# Side-chain changes in a nanobody designed against a cold shock domain protein

The target was a cold shock domain-containing protein from Acidimicrobiia, and the sequence used may represent a single domain of it. The site lay mainly on its β-strands and extended into adjoining loops, with exposed valines and leucines interspersed among charged side chains.

Target sequence: MGAAPLEATVVEFDREVGLGVVVTDDGERLGFHSTAIADGSRDIAVGSRVLIGLAAAHAGTVEASPVTPVPGT

Starting binder, a nanobody (VHH): QVQLVESGGGLVQAGGSLRLSCAASGFRYRLYTEHWYRQAPGKEREWVAAIGGGGGVTHYADSVKGRFTISRDNAKNTVYLQMNSLKPEDTAVYYCNVFEFSTVPGQSDYWGQGTQVTVSS

Co-folded model of the target and the binder:
């Protein structure tokens, strides 16, 4: 059973390389790939509020996936 | 290897201001974010503020919103924390933090040694 989604803010996003960083409300930093953006757009505005899940990544690290934009942010 | 050097801490009266600096160098990846954390005696380290690597987006803990401003001088690779309207509860060691992210080898996390801020009433 997965944990409930976490609230976070997109702090950085680079569309050319398809990578971004979110920070959760309590200060956890997580990377994400543009393919994790739930609407399939592969694009997101820096400063956006999102709901994130956690996914295992290479070498035992954790990434944000999915990254779901919150309407009306 | 990312290198971080903090400065600007000191003793200040309540209501006063300080500006902390964090000079960062040695970034290996273009996608990174910079943060300030603080830790008061006997308490857990708490997040204070974040800024994107390009200096665009800022984000703050509720306890410092409106009083603290994080900013970045890209020419100097230096992040600042302007702290205004200081209160005794702001007394802590302040830490600079860099988080890097890349497709390979993933993510890295670097901390400075900390700089003491003491706010007297």
């Amino acid at each position: 059973m997965g944990a409930a989604p976490l609230e976070a803010t997109v702090v950085e996003f680079d569309r050319e390389v398809g990578l971004g960083v979110v920070v959760t409300d309590d200060g956890e930093r997580l990377g994400f790939h543009s393919t994790a953006i739930a609407d399939g757009s592969r694009d997101i505005a820096v400063g956006s509020r999102v709901l994130i899940g956690l996914a295992a990544a290479h070498a035992g690290t954790v990434e944000a996936s999915p990254v779901t934009p919150v309407p009306g942010t | 290897q990312v290198q971080l050097v903090e400065s600007g801490g000191g003793l200040v009266q309540a209501g006063g201001s300080l500006r902390l600096s964090c000079a960062a160098s040695g970034f290996r990846y273009r996608l990174y974010t910079e943060h300030w954390y603080r830790q008061a005696p006997g308490k857990e380290r708490e997040w204070v503020a974040a800024i994107g690597g390009g200096g665009g987006v800022t984000h703050y803990a509720d306890s410092v919103k409106g009083r603290f401003t994080i900013s970045r001088d890209n020419a100097k690779n230096t992040v600042y924390l302007q702290m205004n309207s200081l209160k005794p509860e702001d007394t802590a060691v302040y830490y600079c933090n860099v988080f890097e992210f890349s497709t390979v080898p993933g993510q890295s996390d670097y901390w400075g040694q900390g700089t003491q801020v003491t706010v007297s009433s």

All structures and binding outcomes described here were computed, not measured. Residues are numbered sequentially along each chain, not by an antibody scheme. Each variant was made by changing the parent, meaning the best binder design at that point, and only a variant that ranked higher replaced it.

## The CDR loops and the exposed strands

The variant Arg30Val/Asn97Tyr was a far poorer predicted binder than the starting design, which remained the parent. Binder Arg30, in CDR1, had formed salt bridges with target Asp14 and Glu16, while Asn97, at the base of CDR3, had hydrogen-bonded to target Arg29. The variant could not be placed reliably on the target, so its contacts were unknown, and this comparison could not assign the loss to either change.

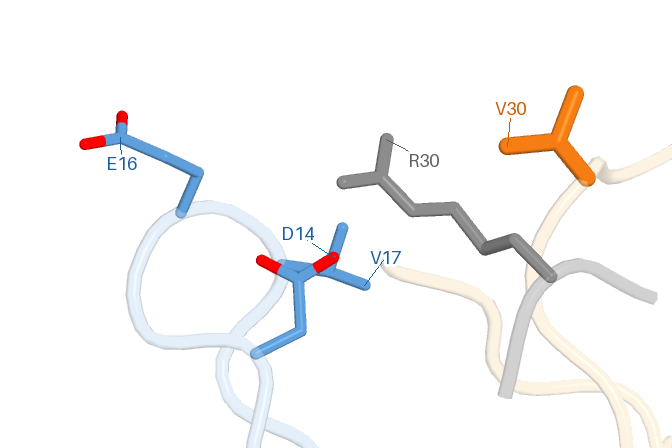
Arg30Val is shown with target Asp14, Glu16 and Val17, with the old side chain in gray, the new one in orange and target residues in blue. Dashes in these pictures mark polar contacts in a single prediction; the text follows the consensus of the predictions, so the two can differ.

His59Ile, in CDR2, improved predicted binding and was carried forward. Histidine and isoleucine both rested against target Thr9 and Val23, so the partners stayed the same while the character of the contact changed. A branched aliphatic side chain probably suited the methyl groups of these strand residues better than a polar imidazole did.

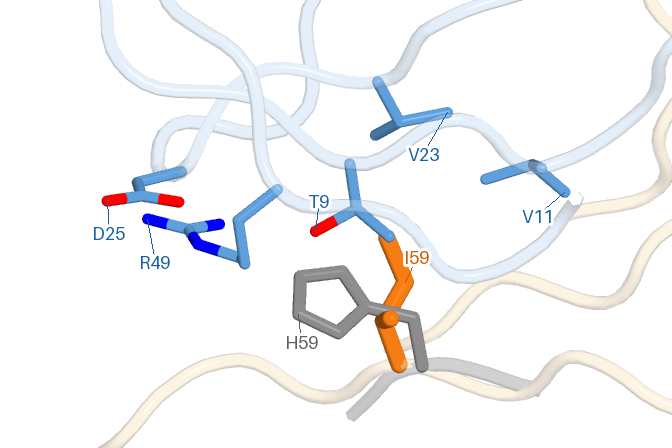
His59Ile is shown with target Thr9, Val11, Val23, Asp25 and Arg49.

With Arg30Pro, predicted binding was essentially unchanged, and the parent was kept. Proline gave up the salt bridges to target Asp14 and Glu16 and made no lasting contact of its own. These ion pairs therefore seemed to contribute little, as is common where water competes for the charges. By inference, Asn97Tyr became the likelier cause of the earlier loss, although neither it nor Arg30Val was examined alone.

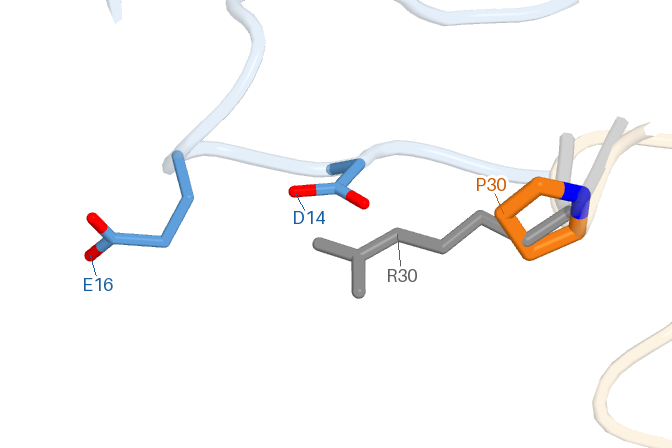
Arg30Pro is shown with target Asp14 and Glu16.

Leu31Ile/Gly54Ser ranked higher and became the parent. In CDR1, Leu31 had lain against target Glu12, Phe13, Leu19, Gly20 and Val21; isoleucine exchanged Phe13 and Val21 for Asp14 and Val17. In CDR2, Ser54 retained the backbone hydrogen bond that glycine had made to target Glu12 and also bonded to that residue through its hydroxyl. Elsewhere, binder Ile59 came into contact with target Val11. The gain could have arisen from the repacking, the added polar contact or both.

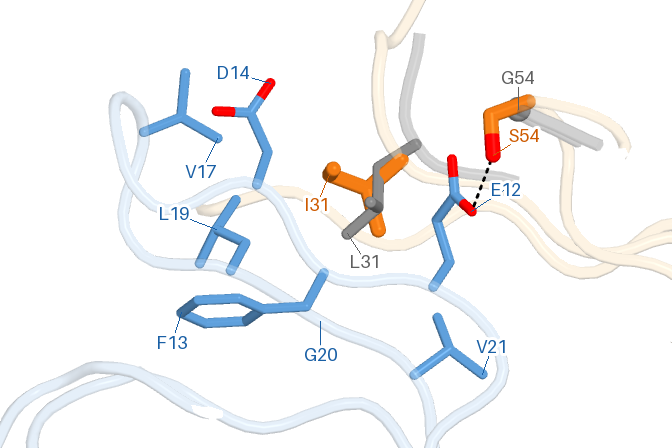
Leu31Ile/Gly54Ser is shown with target Glu12, Phe13, Asp14, Val17, Leu19, Gly20 and Val21.

Ile59Glu was predicted to be severely damaging. The parent's isoleucine had covered target Thr9, Val11 and Val23, whereas the variant yielded no trustworthy model of the complex. A carboxylate on this largely nonpolar patch would presumably have to shed water with little compensation. That reading fitted the order of all the residues examined here: isoleucine, then histidine, then glutamate.

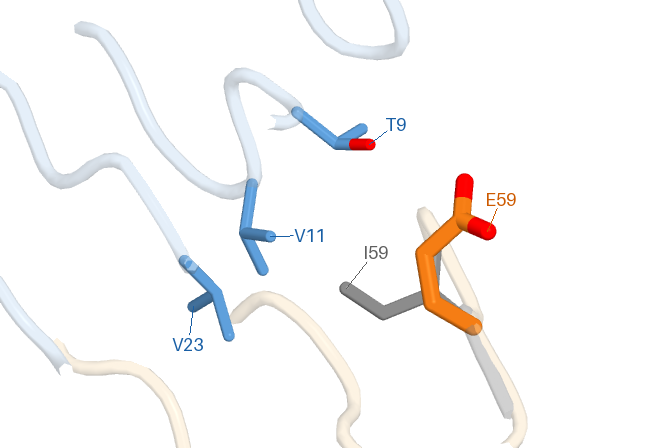
Ile59Glu is shown with target Thr9, Val11 and Val23, with the variant superimposed on the parent's pose.

Phe99Leu, in CDR3, greatly reduced predicted binding. The phenyl ring had spanned target Val21, Arg29 and Leu30, but leucine reached only Arg29, and binder Ile59 also lost touch with target Val11. Hydrophobicity alone was apparently insufficient at position 99, where a broad, flat ring could bridge residues on neighboring strands.

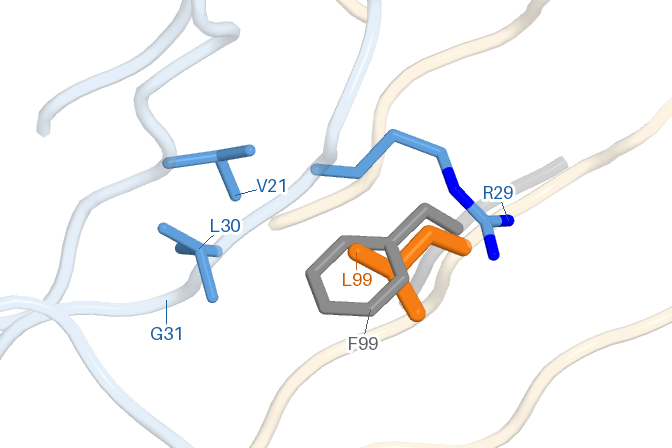
Phe99Leu is shown with target Val21, Arg29, Leu30 and Gly31.

Ser54Leu ranked about level with the parent, so serine stayed. The backbone and side-chain hydrogen bonds to target Glu12 gave way to packing of leucine against the same residue. Either that packing made up for them or they had been worth little, which cautioned against crediting the serine hydroxyl for the gain from Leu31Ile/Gly54Ser.

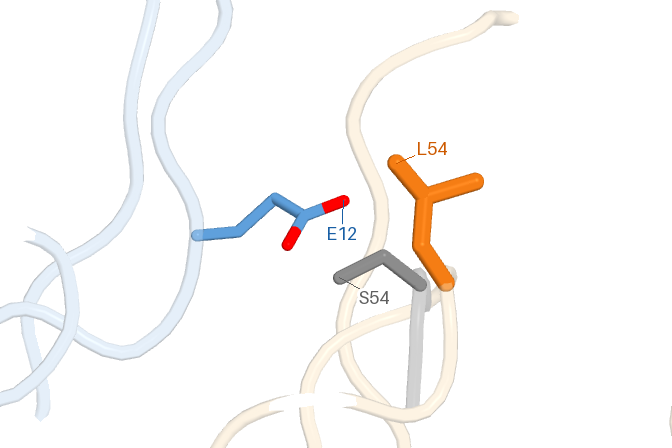
Ser54Leu is shown with target Glu12.

Thr103Ala, in CDR3, was predicted to be tolerated but brought no gain and was not adopted. Threonine had leaned on target Leu19, which the shorter alanine only grazed. Binder Ile31 and Phe101 also covered that leucine, which may have made the threonine contact dispensable.

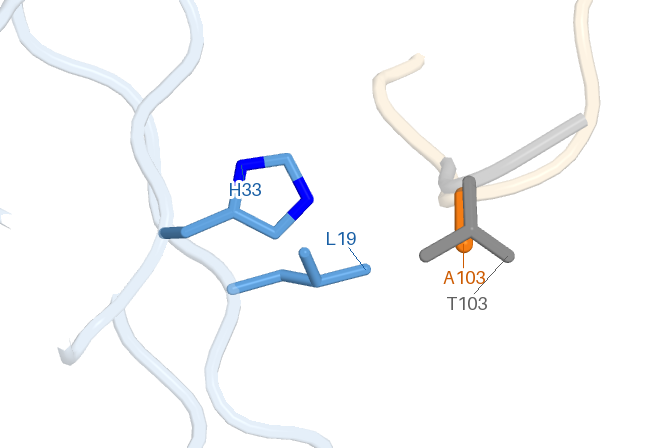
Thr103Ala is shown with target Leu19 and His33.

## CDR2 beside target Val11 and Glu12

Gly52Phe gave a much poorer predicted binder. Binder Gly52 had made only glancing contact with target Val11 and Glu12, and with phenylalanine in its place no dependable binding arrangement emerged. The sparse contacts of a glycine need not indicate room for a side chain: the ring may have crowded the interface or distorted the loop.

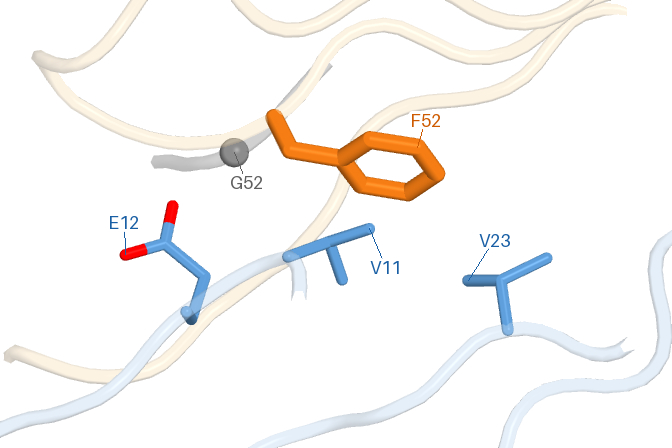
Gly52Phe is shown with target Val11, Glu12 and Val23.

Gly52Ile ranked far below the parent. Where glycine had sat lightly beside target Val11 and Glu12, isoleucine likewise left the binder's placement uncertain. Since aromatic and aliphatic replacements fared alike, the position probably depended on the small size of glycine or on backbone angles that other residues adopt poorly.

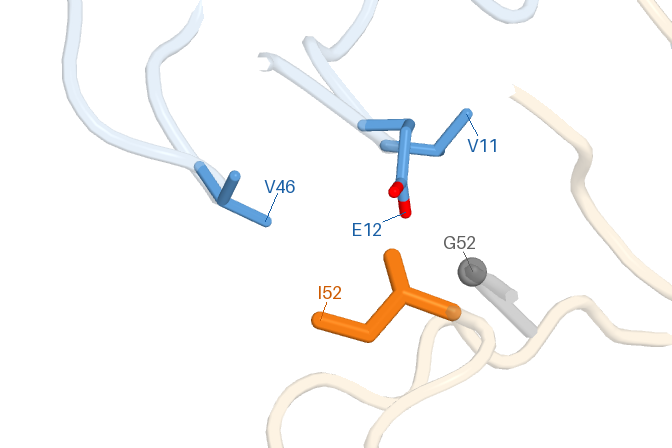
Gly52Ile is shown with target Val11, Glu12 and Val46.

Gly55Ser was predicted to be advantageous and was incorporated into the parent. Gly55 had had no persistent contact with the target. Serine hydrogen-bonded through its side chain to the backbone of target Val11 and through its own backbone to target Glu12, and it also lay against target Val46. Although a few packing contacts shifted elsewhere, the likely benefit was that a small polar residue fastened CDR2 to an available backbone group on the target strand.

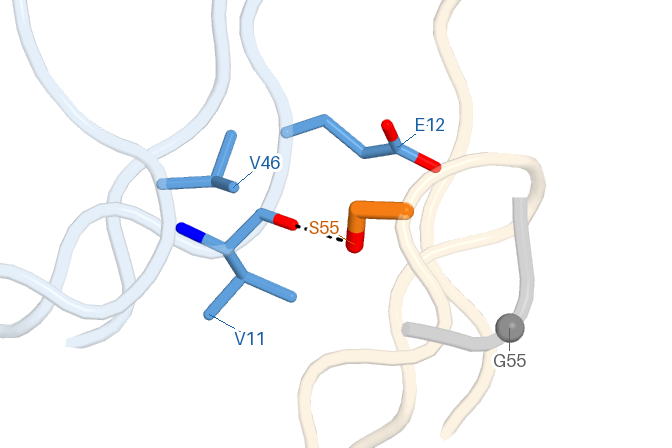
Gly55Ser is shown with target Val11, Glu12 and Val46, with the earlier binder superimposed on the variant's pose.

## The loops around target Glu12, Leu19 and Arg29

Thr33Val, in CDR1, reduced predicted binding and was not retained. These similarly shaped side chains both contacted target Val11, Glu12 and Val21, and binder Ser55 even gained a hydrogen bond to target Glu12. The contacts thus did not explain the loss. The threonine hydroxyl may have supported the binder's local structure or been better suited to the nearby carboxylate.

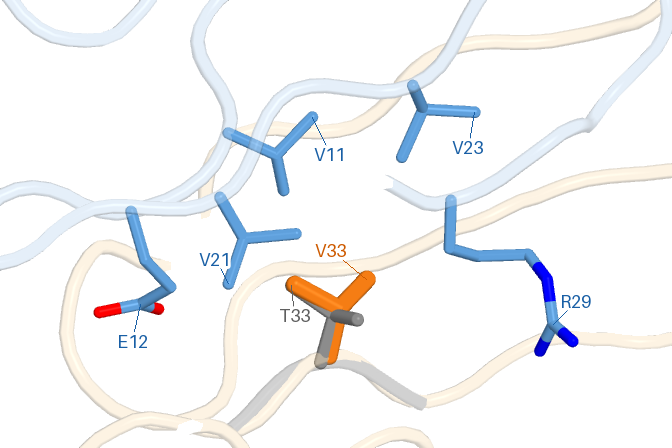
Thr33Val is shown with target Val11, Glu12, Val21, Val23 and Arg29.

Tyr29Phe/Thr103Leu left predicted binding about the same, and the parent stood. Binder position 29, in CDR1, did not consistently engage the target with either ring, and Leu103 met target Leu19 as threonine had. Together with Thr103Ala, this suggested that side-chain size mattered little at position 103.

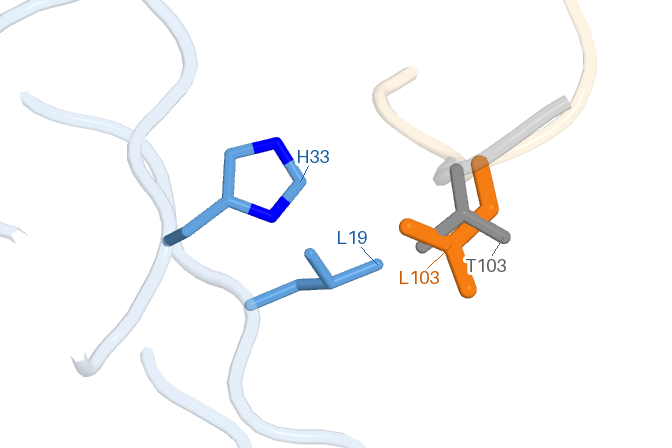
Thr103Leu is shown with target Leu19 and His33.

Asp109Lys, in CDR3, was predicted to be highly damaging. Aspartate had formed a salt bridge with target Arg29, and lysine instead brought a positive charge close to that arginine. Packing was also lost at binder Thr33, Ile59 and Phe101. Replacing attraction with repulsion probably unsettled the wider interface, because target Arg29 was also engaged by binder His35, Tyr37, Asn97 and Phe99. Without a neutral replacement, the cost of losing the bridge could not be separated from that of reversing the charge.

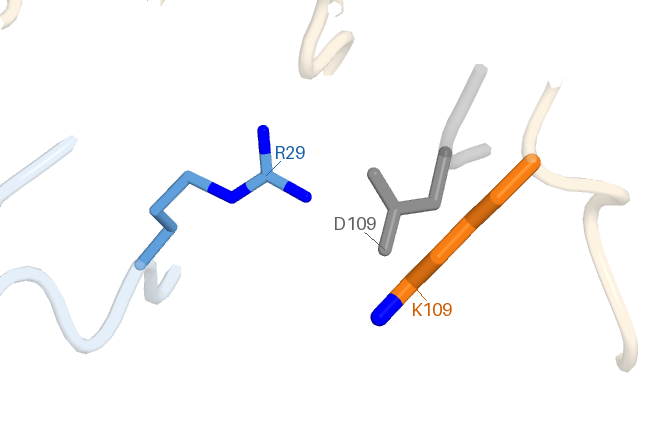
Asp109Lys is shown with target Arg29.

Thr33Val/Pro105Gly was a poorer predicted binder than the parent. Val33 again preserved the contacts with target Val11, Glu12 and Val21, and position 105, in CDR3, had no stable partner before or after. Binder Gln107 gained hydrogen bonds to the backbone of target Gly31 and Val62, while binder His35 lost contact with target Val23. The outcome resembled that of Thr33Val alone, suggesting that the glycine and the added hydrogen bonds did little to offset it.

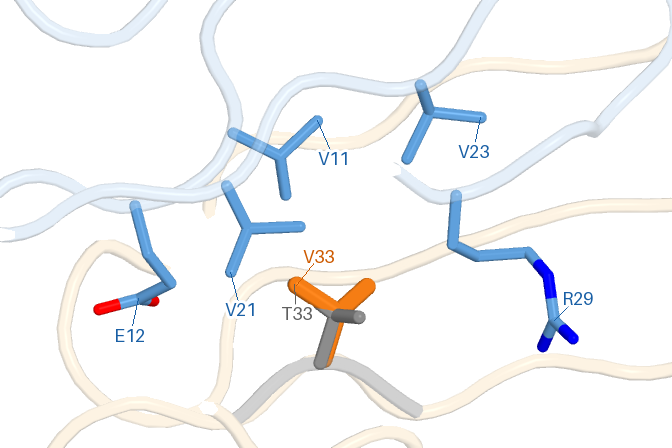
Thr33Val is shown with target Val11, Glu12, Val21, Val23 and Arg29.

Tyr32Lys, in CDR1, ranked alongside the parent and was not carried forward. Both side chains merely brushed target Glu12. The lysine formed no salt bridge, so a positive charge in the general vicinity of this acidic residue appeared insufficient to help.

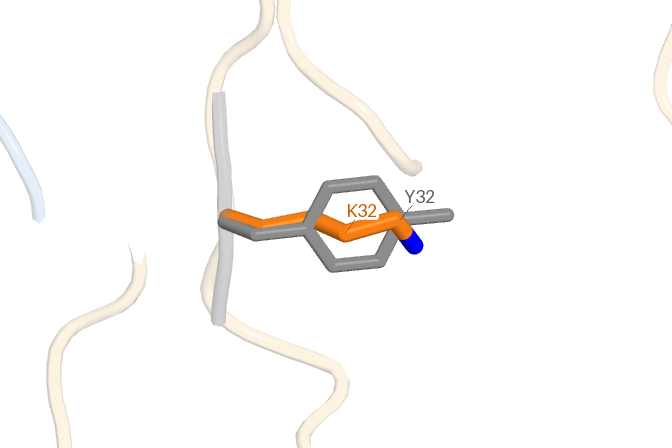
Tyr32Lys is shown with no target residue near enough to be drawn.

Gly52Ile, now made in the parent containing Ser55, sharply reduced predicted binding. Glycine had still only skirted target Val11 and Glu12, and the variant again could not be positioned with confidence. The contacts made by Ser55 evidently did not enable the loop to accommodate a bulky residue at position 52.

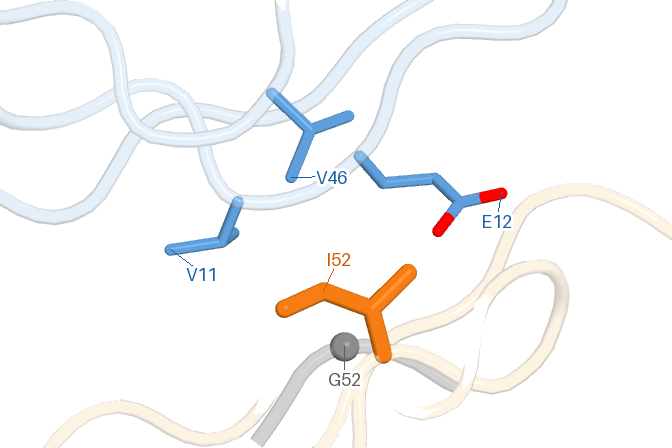
Gly52Ile is shown with target Val11, Glu12 and Val46.

## The interface as a whole

The best design overall carried Leu31Ile/Gly54Ser/Gly55Ser/His59Ile. It was a far better predicted binder than the starting design, and its interface was modelled with moderate confidence.

Final binder sequence: QVQLVESGGGLVQAGGSLRLSCAASGFRYRIYTEHWYRQAPGKEREWVAAIGGSSGVTIYADSVKGRFTISRDNAKNTVYLQMNSLKPEDTAVYYCNVFEFSTVPGQSDYWGQGTQVTVSS

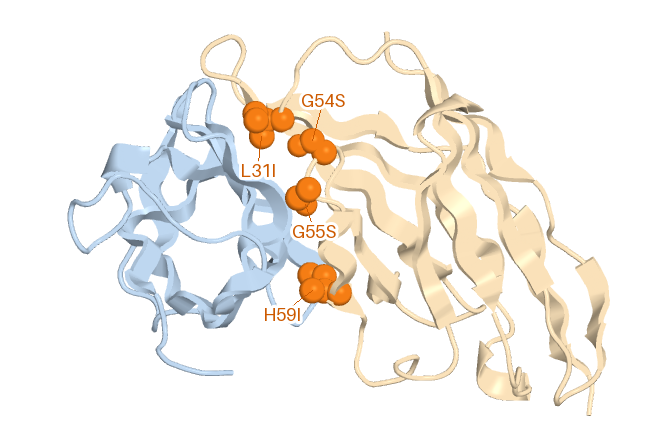
The whole final complex is shown with the target in pale blue, the binder in pale orange and the side chains that differ from the start as orange spheres.

The predictions favored nonpolar cover for the target's strands: an aliphatic side chain such as isoleucine at binder position 59, over target Thr9, Val11 and Val23, and an aromatic ring at position 99, across target Val21, Arg29 and Leu30. Binder Trp47, Val57 and Phe101 extended this cover but were never varied, and Ile31 was favored only as part of a pair with Ser54.

Among polar residues, the predictions favored the acidic Asp109 opposite target Arg29, which also received hydrogen bonds from binder Tyr37 and Asn97. Beside target Val11 and Glu12, they preferred threonine to valine at binder position 33, a hydrogen-bonding serine at 55 and glycine at 52. Binder positions 29, 30, 32, 54 and 103 each accepted at least one replacement with little predicted effect. The changes to avoid were bulk at 52, a negative charge at 59, a positive charge at 109, loss of the ring at 99 or the hydroxyl at 33 and, less certainly, a large aromatic residue at 97.